The binder covers a largely helical surface on a HAMP domain-containing protein from an unclassified Streptomyces. Two neighbouring stretches of helix form this surface, with a hydrophobic strip between them and polar residues along its edge. The binder is a 67-residue helical miniprotein. Every structure and binding outcome here comes from computation, and nothing has been measured.

Target sequence, possibly one domain of the protein: MTEAPVRNPQPARGTAEGAGRDAVGEPELRELLAGLTAVRDGDFGTRLPHQSDGLLGEIATVFNGMVDQLSSVTSEVTRVAREVGSEGALGGQAHVPGASGSWADLTESVNAMAGNLTGQVRSI

Starting binder sequence: ESVYEKMGEAIEIVATAQMQGNYEKAANEVKRFYEELEASGEASPETLESLKNQAEMLEEKKKKQQQ

Structure prediction before any mutation:
Amino acid sequence: MTEAPVRNPQPARGTAEGAGRDAVGEPELRELLAGLTAVRDGDFGTRLPHQSDGLLGEIATVFNGMVDQLSSVTSEVTRVAREVGSEGALGGQAHVPGASGSWADLTESVNAMAGNLTGQVRSI
Amino acid sequence: ESVYEKMGEAIEIVATAQMQGNYEKAANEVKRFYEELEASGEASPETLESLKNQAEMLEEKKKKQQQ
């Protein structure tokens, strides 16, 4: 009779050593929440740090790109609106490189309104 | 209040509404400004046509949003 070595496993002591790597920790989620809250409140200067590779890093990249777009669009729209509202400023145009979708539509709307005023001044 | 001041205010209202996804408010503001300019007699035909086209575009977005 050959007895195979009994590798009687230790009682299931849990093998959760990898759990931390597969889970997004509470500090990272709190950082994301803080960033989202700041943007909701109009702080377009906030950015998420690039703390890790993987999904959290991808989220930070997308978030920061989204806030870059918001910041650029709001800055250009505000500038154009104020230049139009001054009698000394002629037809500014908003320039938001890389704007797409609804951001591009917004930029076009602003520029159509601003450009019309320039054309009206030259109605002779 | 000058036409330029009114247009600047309209641009801010329209842009803010579009950023909020409120295409109804944006379209209504463009239409309101169109009517004001048309009644004034001071707007060129090109200006009025451009504003009309903008209002139509915003109405299209409103309809898609409500689907």

In the starting model, helix 1 of the binder lies along the strip, from the target's Val121 and Leu117 to its Leu106 and Trp103. Helix 3 follows the edge, past the target's Asn116, Ser109 and Asp105. Each mutant carries substitutions in the binder and is compared with the current lead, which at first is the starting design.

## Mutant 1: M7F and T47V

With M7F in helix 1 and T47V in helix 3, predicted binding is essentially unchanged. The binder's Met7 rests on the target's Val84, Met113 and Leu117, while Phe7 exchanges Val84 for Asn116. Val47 keeps threonine's contact with the target's Asn116 and adds Gln120. Elsewhere, the binder gains contacts through Val3, Tyr4 and Tyr23, but its Glu12 leaves the target's Ala81. These shifts may cancel, and neither substitution is kept.

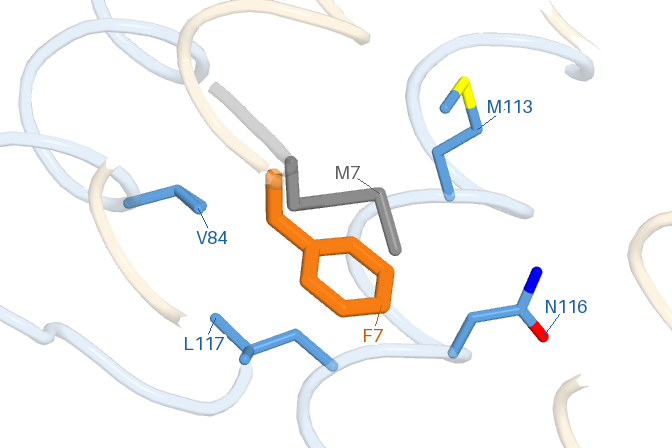
M7F beside the target's Val84, Met113, Asn116 and Leu117, with the old side chain gray, the new one orange and target residues blue. Throughout, dashed lines are the polar contacts of just the one model drawn; the description keeps to bonds found in a majority of the models.

## Mutant 2: I11F and S50A

Pairing I11F with S50A reduces predicted binding. In the current lead, Ile11 of helix 1 nestles among the target's Ala81, Val84, Val110, Met113 and Ala114, and Ser50 of helix 3 hydrogen-bonds to the target's Asn116. The mutant cannot be placed reliably. A rigid ring may crowd that hollow, and alanine has no hydroxyl for the bond, so either could be responsible.

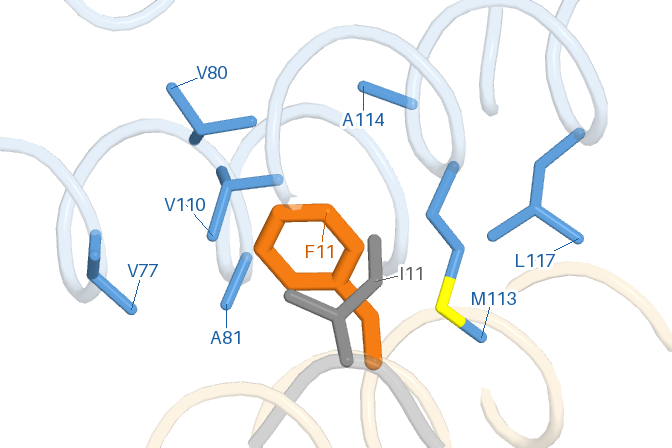
I11F among target residues including Ala81, Val110, Met113 and Ala114.

## Mutant 3: G8T

G8T, in helix 1, comes out behind in the prediction. The binder's Gly8 only grazes the target's Ala81, Val84 and Gly85. Thr8 sits against Ala81 and hydrogen-bonds to the backbone of Ala81 and Gly85, while the binder's Tyr4 and Thr47 also gain contacts. These additions do not explain the decline, though a branched side chain may be awkward where helices approach so closely.

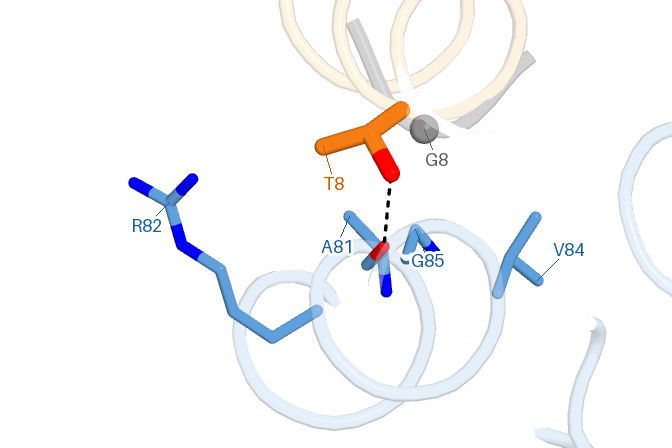
G8T next to the target's Ala81, Arg82, Val84 and Gly85.

## Mutant 4: E12F and A15L

The mutant carrying E12F and A15L is expected to be a much weaker binder. Both positions lie in helix 1, where Glu12 leans on the target's Ala81 and Ala15 on its Val77. No dependable pose emerges for the mutant. Both new side chains are hydrophobic, but their bulk could hold the helix away from the strip.

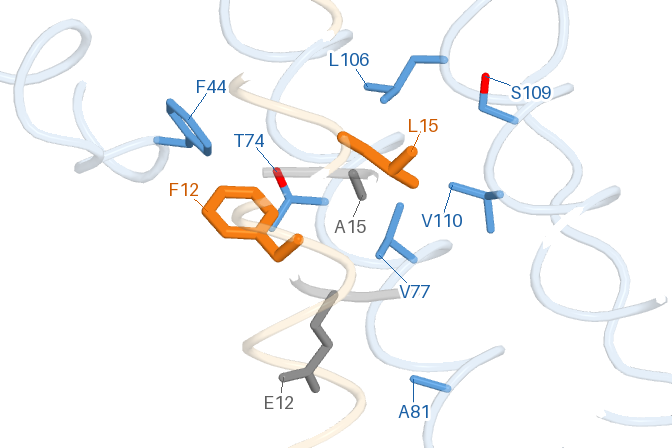
E12F and A15L with target residues including Thr74, Val77, Ala81 and Leu106.

## Mutant 5: M7F and Q54Y

When M7F is combined with Q54Y, computed binding goes down sharply. The binder's Met7 normally lies on the hydrophobic strip. Its Gln54, in helix 3, hydrogen-bonds to the backbone of the target's Ser109 and touches Ser109 and Met113. The mutant's position on the target is uncertain. Since mutant 1 tolerates Phe7, suspicion falls on tyrosine, which may be too large and stiff to replace the glutamine.

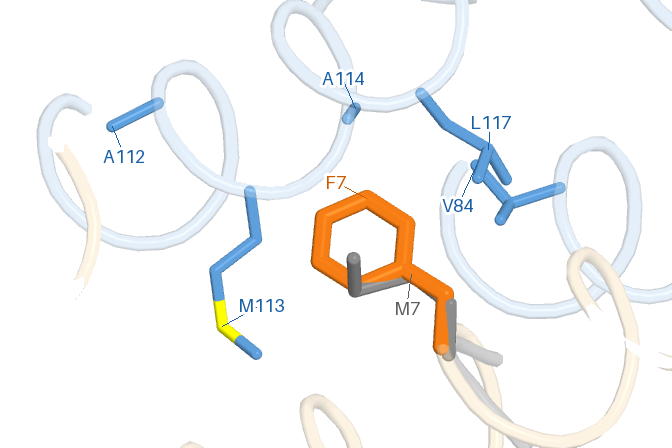
M7F, with the mutant laid onto the earlier design's pose, near the target's Val84, Met113 and Leu117.

## Mutant 6: M19E and M57L

Predicted binding is reduced by M19E together with M57L. Met19, late in helix 1, covers the target's Trp103 and Leu106, whereas Met57 of helix 3 only brushes the target's Ser109. The model finds no convincing placement for the mutant. Putting a charge against a hydrophobic patch is the likelier cost, although the substitutions are not tested separately.

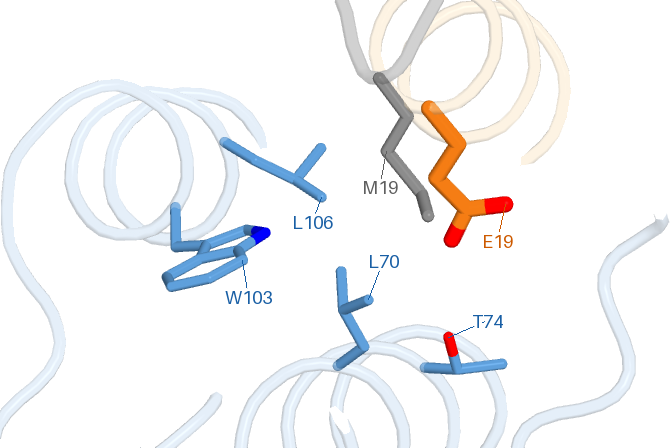
M19E facing the target's Leu70, Thr74, Trp103 and Leu106.

## Mutant 7: E5H and L51D

E5H with L51D falls far behind in the prediction. Glu5 of helix 1 has only a glancing contact with the target's Gly85, as does Leu51 of helix 3 with the target's Met113. The mutant has no trustworthy pose, and such faint contacts hardly account for that. Aspartate may place a charge where the binder needs leucine to hold its own helices together.

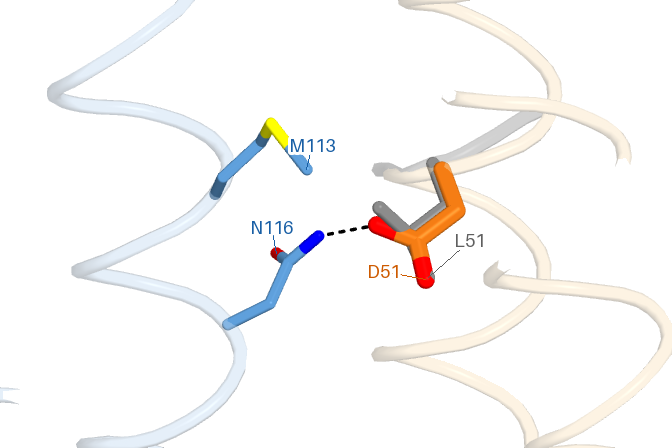
L51D near the target's Met113 and Asn116.

## Mutant 8: I11F and Q54Y

Computed binding drops steeply with I11F and Q54Y. The substitutions remove the binder's Ile11 from the hollow beside the target's Val110 and Ala114, and its Gln54 from the backbone bond to the target's Ser109. Where the mutant would sit is unclear. Each ring has already appeared in a mutant predicted to bind less well, which suggests limited room at these sites without showing which matters more.

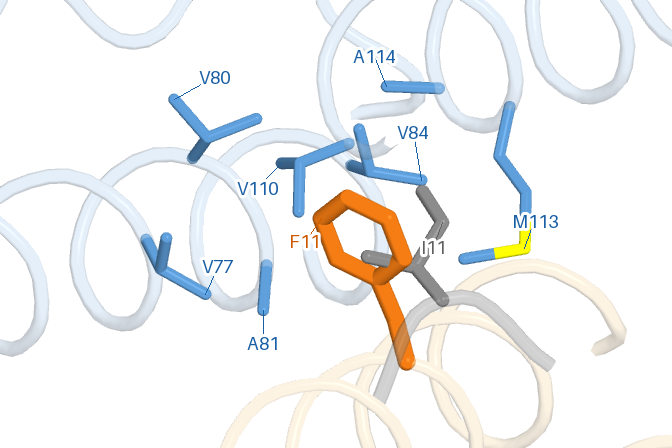
I11F surrounded by target residues including Ala81, Val84, Val110 and Met113.

## Mutant 9: A15Q

On its own, A15Q greatly reduces predicted binding. The methyl group of the binder's Ala15 sits against the target's Val77, and with glutamine the complex is no longer modelled with confidence. A long polar side chain probably finds neither space nor a partner there. Together with mutant 4, which has leucine here, this suggests that position 15 needs to stay small.

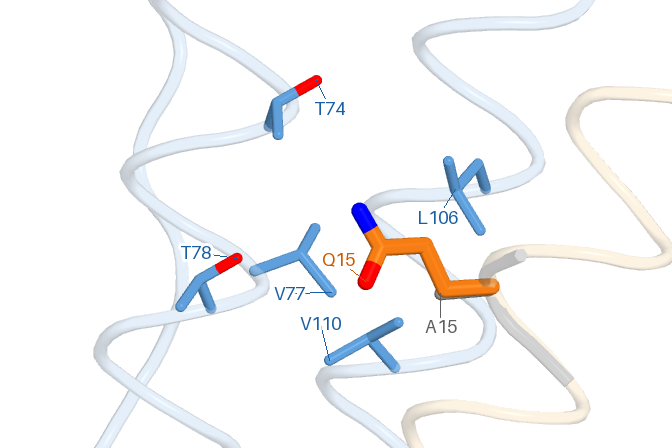
A15Q beside the target's Thr74, Val77, Leu106 and Val110.

## Mutant 10: M7F and S50N

M7F paired with S50N comes out ahead in the prediction. Phe7 again gives up the target's Val84 and lies across Met113, Asn116 and Leu117. Asn50 preserves serine's hydrogen bond to the target's Asn116 and also presses against it, while the binder's Gln54 stops packing against the target's Ser109. The longer amide plausibly suits this polar edge. Phe7 brings no gain in its earlier pairings, but Asn50 is never tested alone, so the credit stays with the pair. This mutant becomes the current lead.

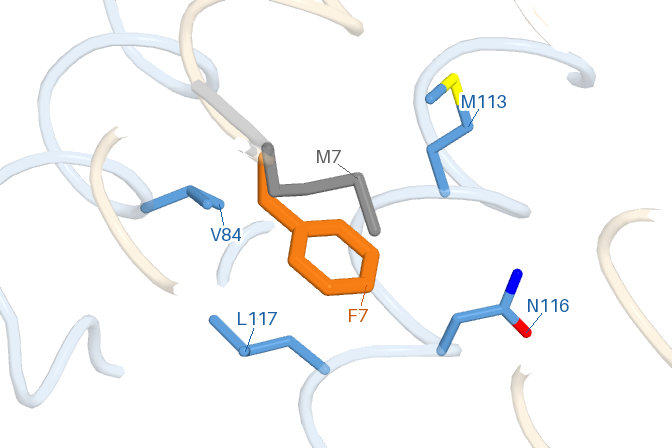
M7F against the target's Val84, Met113, Asn116 and Leu117.

## Mutant 11: Y23H and A43S

Adding Y23H and A43S gives what is expected to be a far weaker binder. In the current lead, Tyr23 of helix 2 hydrogen-bonds to the target's Asp105, and Ala43, in the loop before helix 3, just reaches the target's Gln120. The mutant adopts no reliable pose. The shorter histidine may miss the aspartate, or serine may disturb the loop.

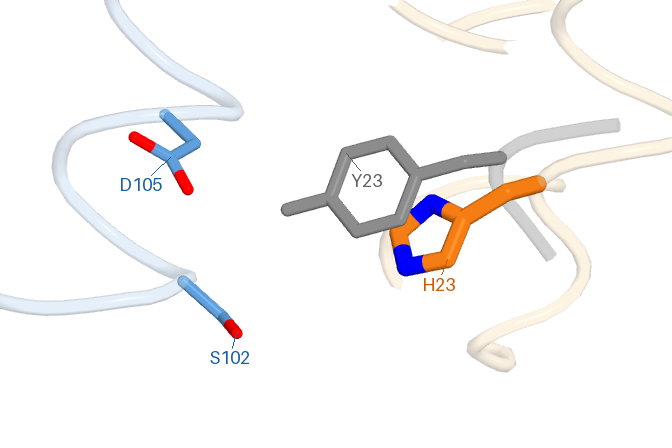
Y23H near the target's Ser102 and Asp105.

## Mutant 12: F7V and V14Y

With F7V and V14Y, both in helix 1, computed binding goes down a long way. The binder's Phe7 spans the target's Met113, Asn116 and Leu117, and its Val14 also touches Met113. The prediction cannot settle on a placement for the mutant. Valine may leave a gap on one side of that methionine, while tyrosine may overfill the other.

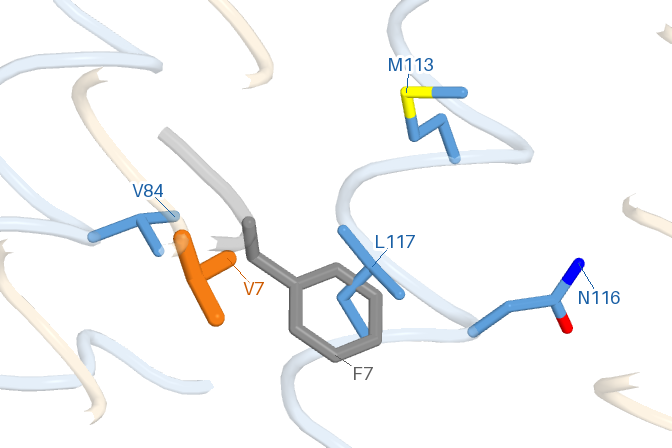
F7V with the target's Val84, Met113, Asn116 and Leu117.

## Mutant 13: A43G

The single loop substitution A43G improves predicted binding. Gly43 is as marginal a contact for the target's Gln120 as alanine is, and the changes appear among its neighbours. The binder's Ser44 now hydrogen-bonds to Gln120 and rests against it, and its Thr47 packs against the target's Asn116. Glycine's backbone freedom probably lets the loop settle closer. A43G joins M7F and S50N in the current lead.

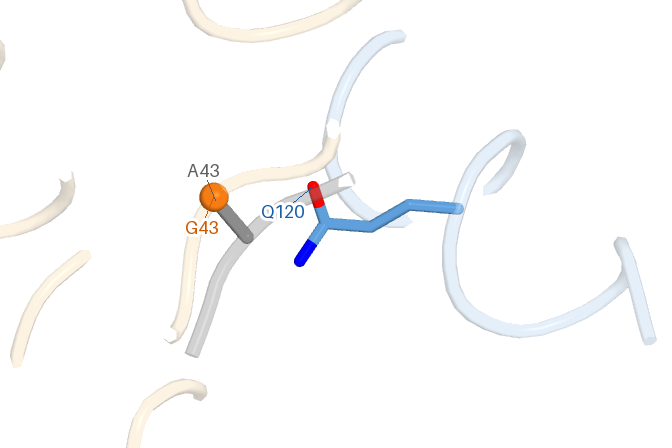
A43G next to the target's Gln120.

## Mutant 14: Y23T and Q54R

Y23T plus Q54R lands well behind in the prediction. Thr23 loses tyrosine's hydrogen bond to the target's Asp105 and makes no lasting contact. Arg54 gives up glutamine's hold on the target's Met113 and Ser109 backbone. Instead it forms salt bridges with Asp105 and Glu108, hydrogen-bonds to Ser109 and the Asp105 backbone, and lies against Ser109 and Ala112.

The binder's Gln18 gains a bond to Asp105, but its Tyr4, Phe33 and Ser44 lose contacts with the target's Val121, Met113 and Gln120, respectively. Exposed salt bridges may be poor compensation for those losses, though either substitution could be the cause.

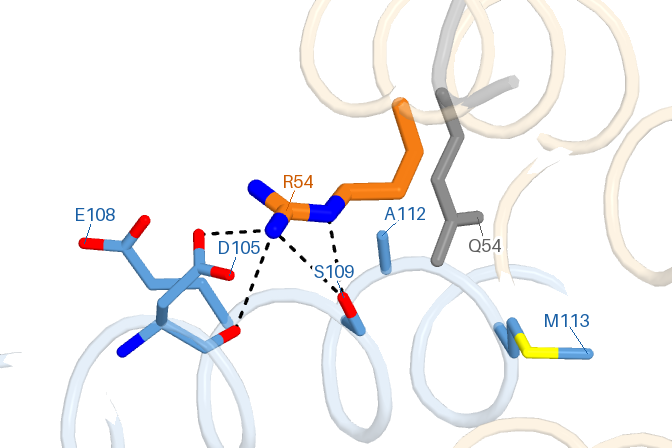
Q54R alongside the target's Asp105, Glu108, Ser109, Ala112 and Met113.

## Mutant 15: Q18N and E42N

Predicted binding is heavily reduced with Q18N and E42N. Gln18 of helix 1 lies on the target's Leu106 and hydrogen-bonds to its Ser109, while the loop residue Glu42 bonds through its backbone to the target's Gln120. The mutant's pose is unresolved. A backbone bond could survive a new side chain, so the shorter reach of Asn18 is the more obvious suspect.

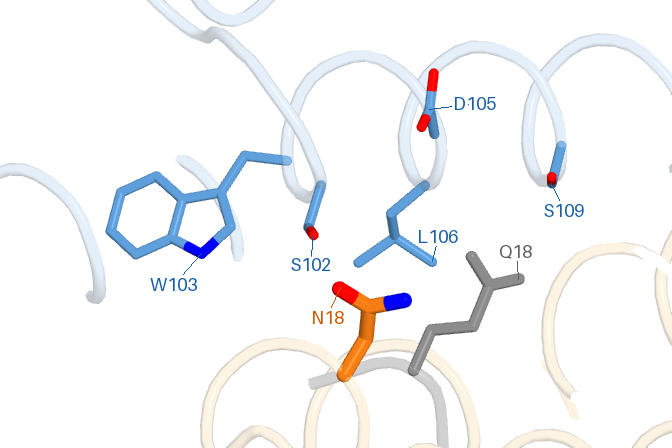
Q18N near target residues including Asp105, Leu106 and Ser109.

## Mutant 16: F33L and T47V

Computed binding goes up when F33L, in helix 2, accompanies T47V. The binder's Phe33 rests on the target's Met113, which Leu33 only skims. Thr47 hydrogen-bonds to the target's Gln120 and Asn116 backbone and packs against Asn116. Val47 packs against both residues and bonds to Asn116 through its own backbone. The binder's Leu51 and Gln54 also ease off Met113, and its Ser44 no longer packs against Gln120.

The contacts do not clearly explain the gain. Valine may suit the nonpolar parts of the two target side chains, but mutant 1 contains it without a net benefit, and F33L is never tested alone. Both substitutions pass into the current lead.

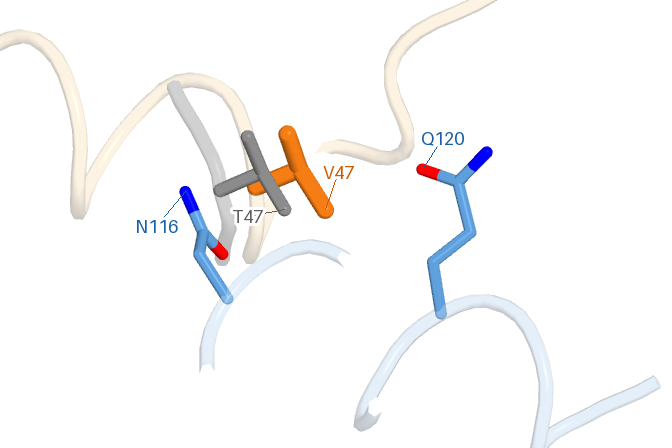
T47V beside the target's Asn116 and Gln120.

## Mutant 17: E59L

E59L, in helix 3, leaves predicted binding about where it is. Neither glutamate nor leucine makes a persistent contact with the target, which probably explains why losing the charge matters so little. The current lead keeps Glu59.

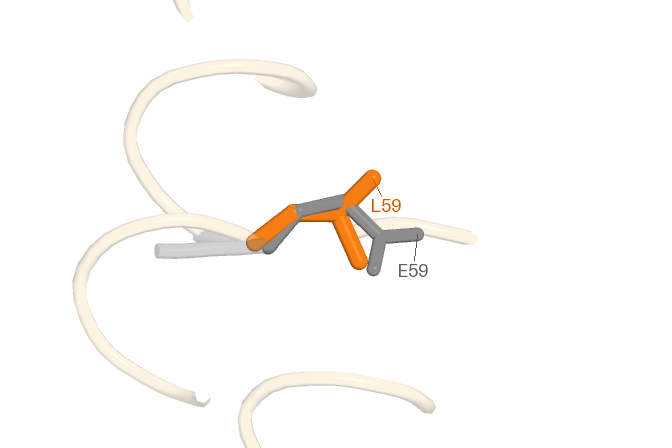
E59L, with no target residue close enough to be drawn.

## What this target wants from a binder

The best design overall is mutant 16, which carries M7F, F33L, A43G, T47V and S50N. It is expected to be a much stronger binder than the starting design, and its interface is modelled with confidence.

Final binder sequence: ESVYEKFGEAIEIVATAQMQGNYEKAANEVKRLYEELEASGEGSPEVLENLKNQAEMLEEKKKKQQQ

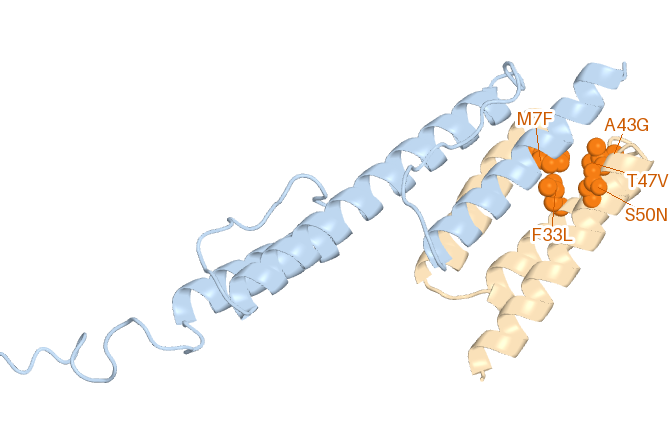
The final complex, with the target pale blue, the binder pale orange and the side chains that differ from the start as orange spheres.

The predictions favor a closely fitted, mostly hydrophobic face on the binder's helix 1. Tyr4 and Phe7 cover the area around the target's Leu117, Ile11 fills the hollow between Ala81 and Met113, Val14 meets Met113, and Met19 covers Leu106. Binder positions 8 and 15 do best as glycine and alanine, and single substitutions to larger residues reduce predicted binding at both.

Along the edge, the predictions favor polar side chains with the right reach. The binder's Gln18 and Gln54 bond to the target's Ser109, Asn50 bonds to Asn116, and Lys61 pairs with Asp105. Glycine at binder position 43 appears to help the loop backbone meet the target's Gln120, with Val47 packed alongside.

In the binder, the predictions argue against rings at positions 11, 14 and 54, acidic residues at 19 and 51, and shorter side chains at 18 and 23, although these warnings all rest on paired substitutions. New polar contacts are not enough by themselves, since the mutants with Thr8 and Arg54 both add them and still come out behind in the prediction.